The target is a YdeI/OmpD-associated family protein from Actinomycetota: MAGDLPTLTLADAADWDAWLAANPESPGAWLVIAKKSSTMRTPSYAETVEVALCHGWIDSQARRHDDDSYRQRYTPRRRRSPWSQTNRATAERLIAEARMRPAGLAQVEAAKADGRWEQP

The starting binder is a nanobody, numbered sequentially rather than by an antibody scheme: QVQLVESGGGMVQPGGSLRLSCAASGFTLSNYEMSWVRRAPGKGPEWVSDINYRDGATNYADSVKGRFTISRDNAKNTLYLQMNSLKPEDTALYYCVKWEKIDNDLIESWGQGTQVTVSS

The site centers on a target strand running from I58 to R64, along with strand residues Y70, Q72 and R73. Around them lie Y45 on a helix and loops carrying K35, K36, R78, S81 and P82. Every structure and outcome here is a computed prediction, and none has been tested in the lab.

Each mutant is built on the best design so far, the incumbent, and compared with it. Mutations carry forward only when their mutant takes over that role.

What happens with N52R and R54V in CDR2, plus K101N in CDR3? Binder N52 rests on target S60, R54 touches target I58 and salt-bridges D59, and K101 lies against target Y45 and Y70 while hydrogen bonding to Q72.

Result: The combination is computed to be unfavorable. The nanobody cannot be placed reliably, and no single mutation can be blamed.

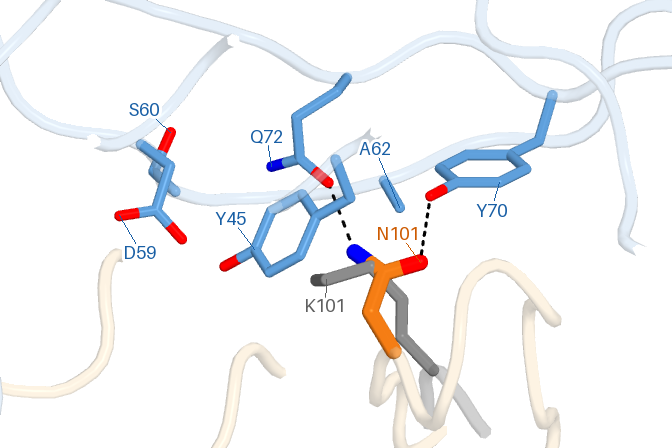
K101N near target Y45, Y70 and Q72, with the old side chain gray, the new one orange and target residues blue. These views use one predicted model apiece and draw its polar contacts as dashes; some don't hold up in repeat predictions, and the text doesn't count them.

How does D55M fare in CDR2? The aspartate sits against target loop residues S81 and P82.

Result: It is predicted to weaken binding, and the pose is uncertain. With target R78 nearby, a negative charge may suit this spot better than a greasy side chain.

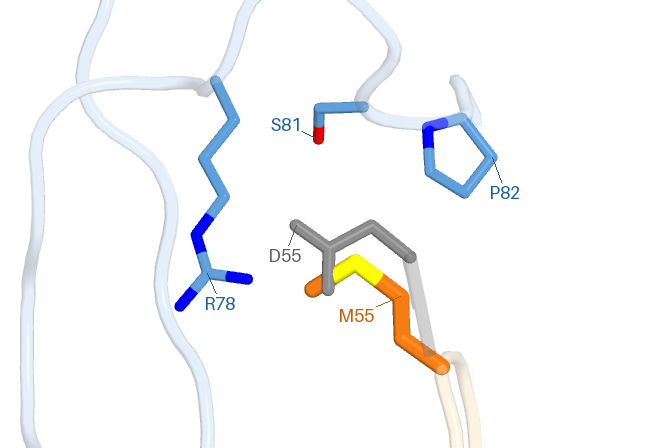
D55M beside target R78, S81 and P82.

What about N104V in CDR3? This asparagine only grazes the target, around I33 to K36, S44, Y45 and Y70.

Result: The mutation is predicted to be damaging. No dependable pose emerges, and those faint contacts do not explain the loss.

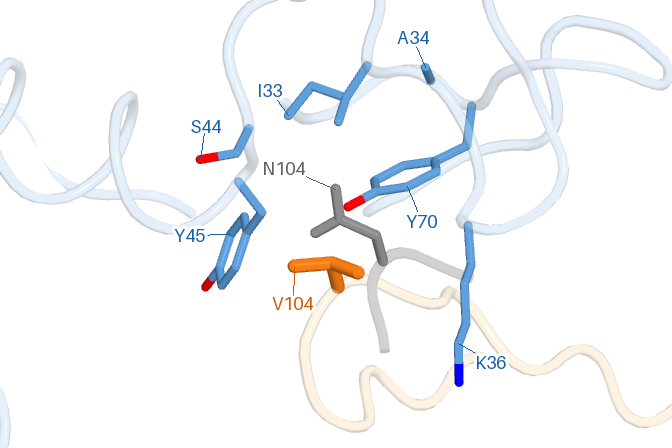
N104V near target A34, S44, Y45 and Y70.

What do W99L, K101H and L106V do together in CDR3? Binder W99 skims target Q61 to R64, K101 meets target Y45, Y70 and Q72, and L106 nestles against target A62, R63 and Y70.

Result: This trio is computed to be unfavorable, with no settled pose. The shorter side chains may fill the interface less well, but their effects cannot be separated.

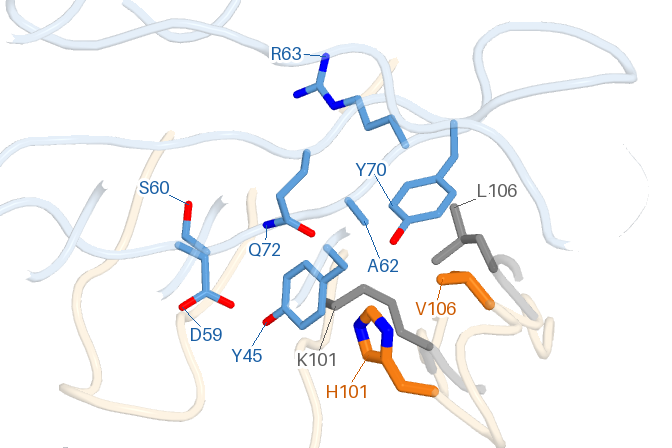
K101H and L106V laid onto the incumbent's pose, near target Y45, A62, R63 and Y70.

How does CDR1 respond to E33T? The glutamate touches target S60 and Q61 and hydrogen bonds to the A62 backbone, but also lies near the like charge of D59.

Result: Threonine is predicted to weaken binding and leaves the placement unclear. The glutamate's contacts may be worth more than any repulsion costs.

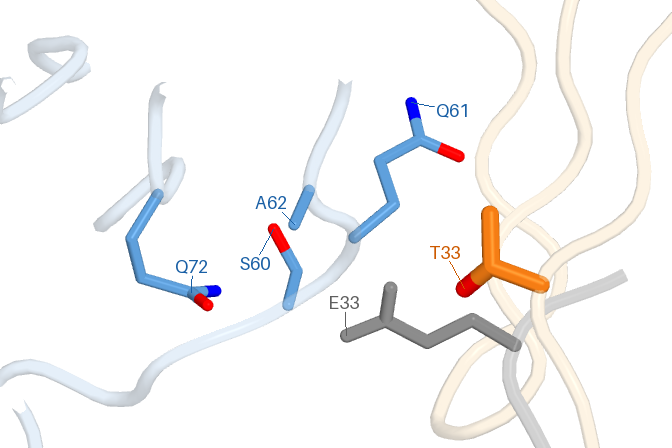
E33T beside target S60, Q61 and A62.

What does K101I do in CDR3? The lysine lies against target Y45 and Y70 and donates a hydrogen bond to Q72.

Result: This mutation is predicted to strengthen binding greatly, and the mutant becomes the incumbent. Isoleucine keeps both tyrosine contacts without the hydrogen bond, so this aromatic patch probably prefers a nonpolar partner to a charged one. Elsewhere, binder N104 gains a backbone hydrogen bond to target Y70, and binder E33 no longer sits close to target D59.

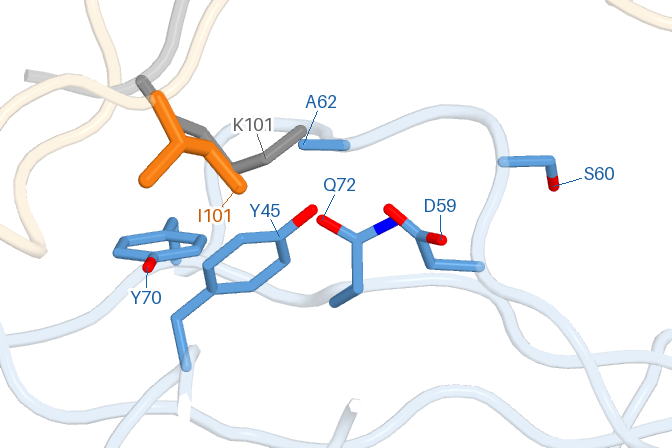
K101I with target Y45, Y70 and Q72.

What follows from D50A in CDR2? In the new incumbent, this aspartate touches target Q61 and forms salt bridges with R63 and R73.

Result: The change is computed to be unfavorable. Alanine hardly reaches target Q61, while binder E33 and W99 lose contact with target S60 and Q61, respectively. The missing charge pairing is the likely cause.

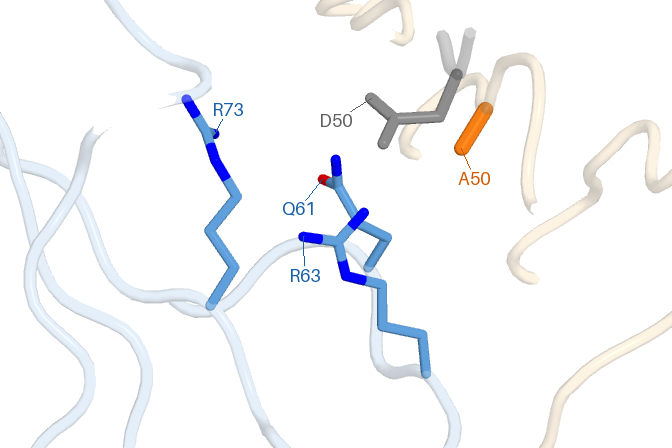
D50A with target Q61, R63 and R73.

What if all three CDRs change, through E33N, N59Y and N104G? Binder E33 touches target S60 and Q61, and N59 brushes target R73. Binder N104 now rests on target S44 and hydrogen bonds to Y70 and the A34 and Y45 backbones.

Result: Together they are predicted to be damaging. Binder N33 hydrogen bonds to the target S60 backbone, Y59 leans on target R73, and binder S35 bonds to target Q61. However, G104 makes only faint contact, and binder D103 loses its salt bridge to target K36. These losses may outweigh the gains.

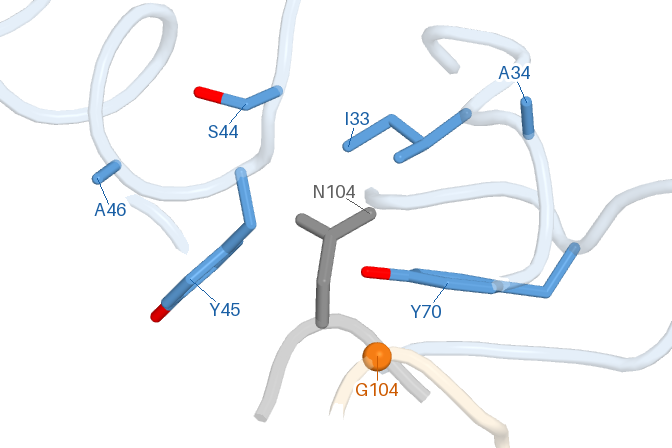
N104G near target A34, S44, Y45 and Y70.

How does E108W fare in CDR3? The glutamate lies against target R64 and forms a salt bridge with it.

Result: Tryptophan is computed to be strongly unfavorable, and the pose becomes unreliable. Lost charge pairing, added bulk or both could be responsible.

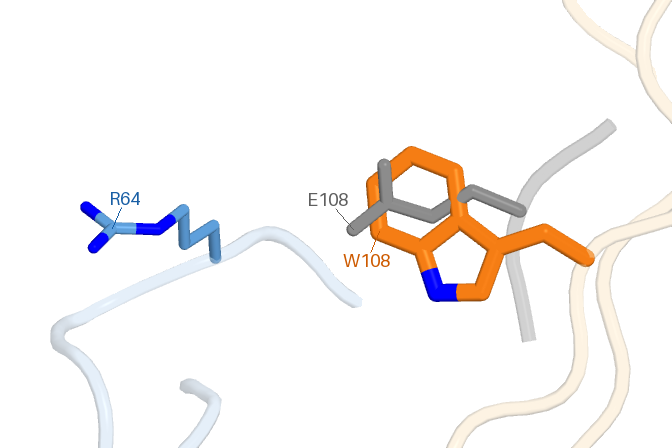
E108W beside target R64.

And D105Q, in the same loop? The aspartate touches target K36 and hydrogen bonds to its backbone.

Result: This swap is predicted to weaken binding sharply, leaving no trustworthy pose. A short, negative side chain plausibly fits the target's lysine-bearing loop better than a longer, neutral one.

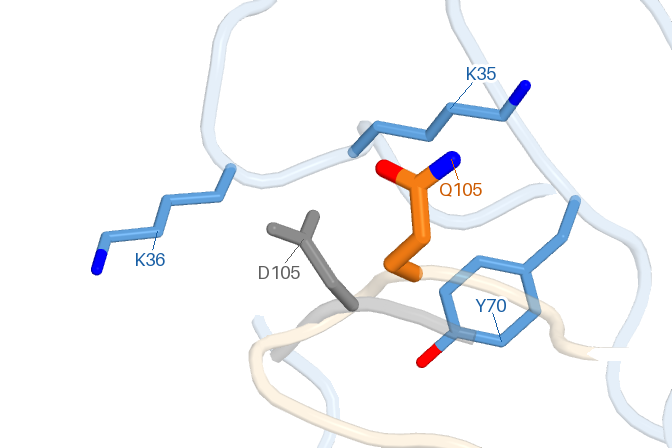
D105Q with target K35, K36 and Y70.

What comes of N52H and R54H in CDR2, with W99S in CDR3? Binder N52 grazes target D59 and S60. Binder R54 touches target I58 and holds D59 by a salt bridge and a hydrogen bond to its backbone, while W99 rests on target Q61 and R63.

Result: The set is predicted to be advantageous, and all three mutations enter the incumbent. H52 bonds to the target D59 backbone and touches S60, H54 meets target I58 and S84, and S99 makes little contact. Binder E33 gains a hydrogen bond to the target Q61 backbone, though binder D50 and E108 lose their salt bridges to target R63 and R64. A better fit along the strand may compensate, but no one mutation can take the credit.

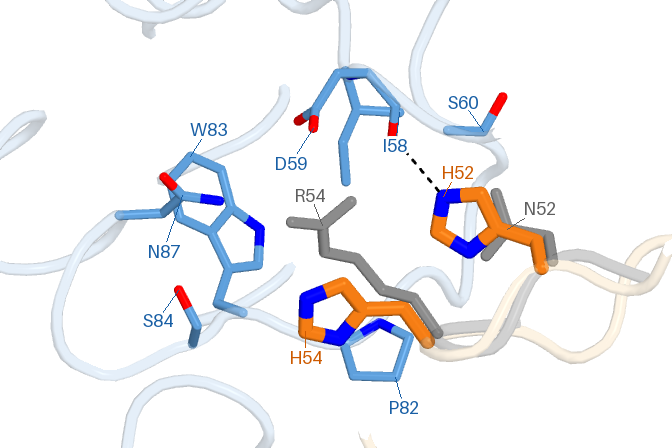
R54H and N52H near target I58, D59, S60 and S84.

What does D55L do in this setting? The CDR2 aspartate now salt-bridges target R78 and touches S81.

Result: Leucine is computed to be unfavorable, despite contacting target I58, S81 and P82. As with methionine, nonpolar contact seems a poor substitute for the charge.

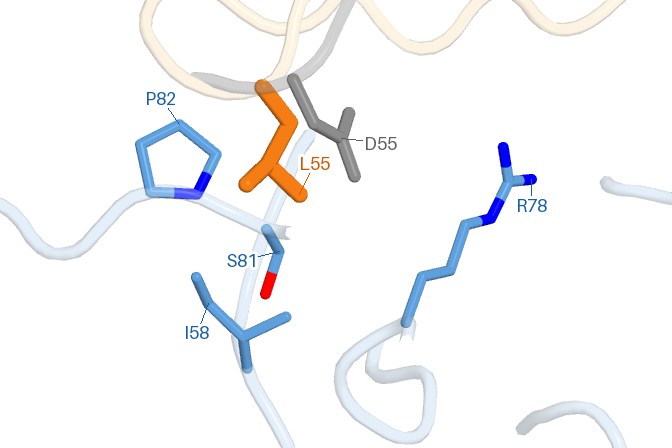
D55L among target I58, R78, S81 and P82.

Does side-chain length matter in CDR1, with E33D? The glutamate touches target S60 and Q61 and hydrogen bonds to the Q61 backbone.

Result: The shorter acid is predicted to weaken binding. It keeps the same contacts, and only binder N59's contact with target A2 disappears, so the reason is unclear.

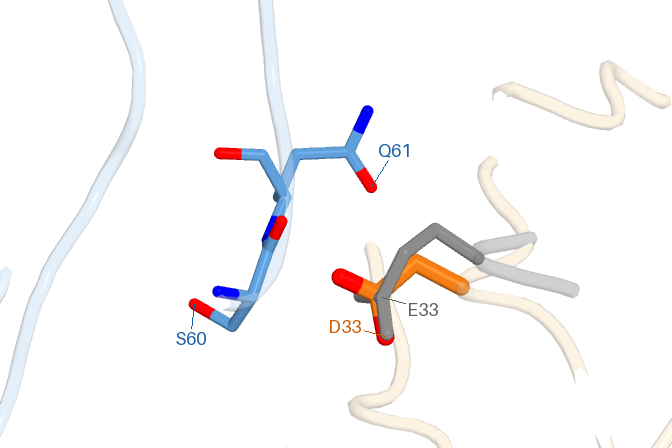
E33D beside target S60 and Q61.

How does I101R compare? The CDR3 isoleucine sits against target Y45 and Y70.

Result: Arginine is predicted to be severely damaging. It still touches both tyrosines and adds hydrogen bonds to target Y45 and Q72, but binder E33 and N104 lose theirs to target Q61 and Y70. A long, charged side chain probably disturbs the surrounding fit, as lysine may have done.

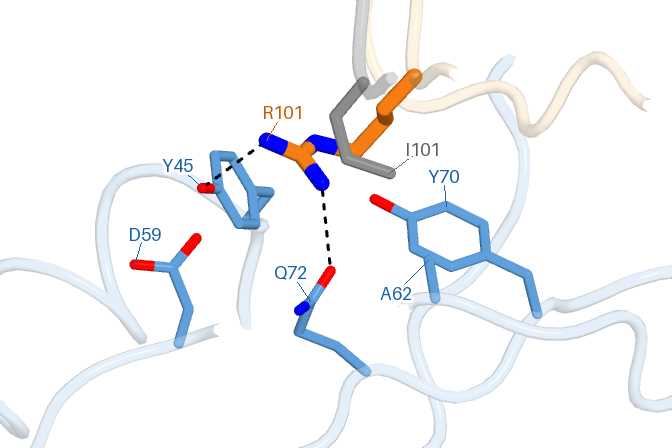
I101R with target Y45, Y70 and Q72.

What does N104V do on the current incumbent? This CDR3 asparagine now hydrogen bonds to the target A34 and Y45 backbones, touches S44, and bonds to Y70 through its own backbone.

Result: Here valine is computed to be highly unfavorable, with no clear placement. Its side chain cannot hydrogen bond, which likely costs more now that the asparagine is fully engaged.

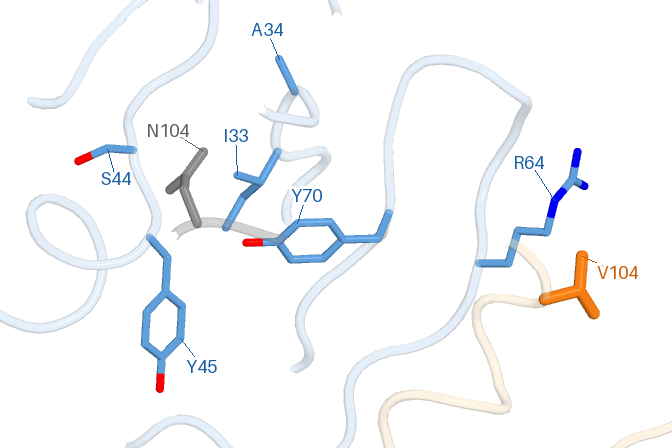
N104V laid onto the incumbent's pose, near target A34, S44, Y45 and Y70.

What about N59Y alone? This CDR2 asparagine touches target A2.

Result: Tyrosine is predicted to be tolerated, with essentially no change, so the incumbent stays. It keeps target A2 and adds contact with R73, apparently to little benefit.

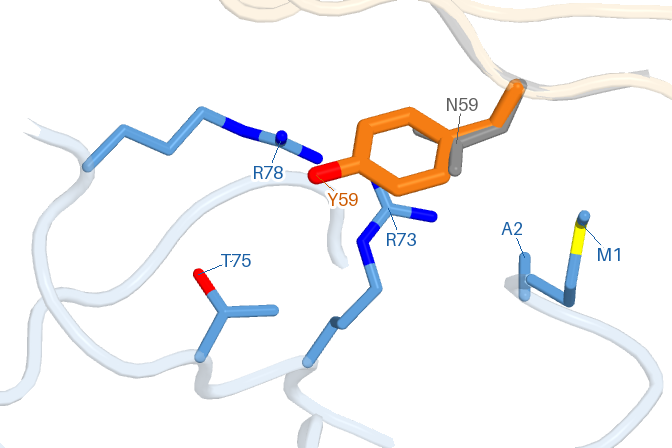
N59Y near target A2 and R73.

How does H52T fare in CDR2? The histidine hydrogen bonds to the target D59 backbone and rests on S60.

Result: Threonine is computed to be favorable and joins the incumbent. It keeps target S60 but gives up the hydrogen bond, while binder H54 and N59 lose contact with target S84 and A2. A compact side chain may fit more easily, though the contacts do not explain the gain.

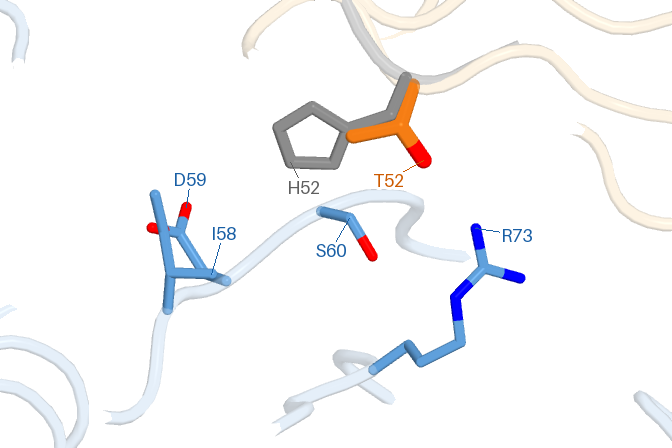
H52T with target I58, D59, S60 and R73.

The best design overall carries N52T, R54H, W99S and K101I, has a confidently modelled interface, and is predicted to bind far better than the start: QVQLVESGGGMVQPGGSLRLSCAASGFTLSNYEMSWVRRAPGKGPEWVSDITYHDGATNYADSVKGRFTISRDNAKNTLYLQMNSLKPEDTALYYCVKSEIIDNDLIESWGQGTQVTVSS

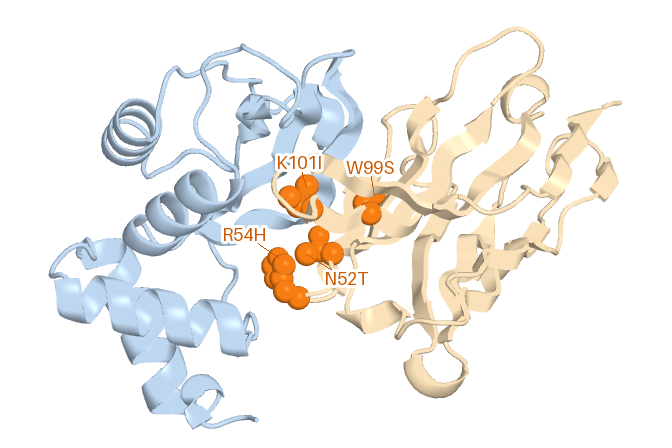
The final complex, with the target pale blue, the binder pale orange and side chains that differ from the start as orange spheres.

So what does this target want? In CDR3, the predictions favor nonpolar isoleucine at 101 against target Y45 and Y70, asparagine at 104 to hydrogen bond with the target backbone, and aspartate at 105 beside target K36. Binder D103 and L106 add a salt bridge and packing, though neither is varied alone.

Elsewhere in the binder, they favor glutamate at 33 along target S60 and Q61, and aspartates at 50 and 55 facing target R73 and R78. Threonine is preferred to histidine at 52, H54 and S99 are supported only as part of a group, and 59 accepts asparagine or tyrosine.

The predictions argue against long, positive side chains at 101, removing the amide at 104, and neutral replacements for the acids at 33, 50, 55 and 105. Tryptophan at 108 is also costly in the one setting tried. Extra contacts alone are a poor guide, as I101R and D55L show.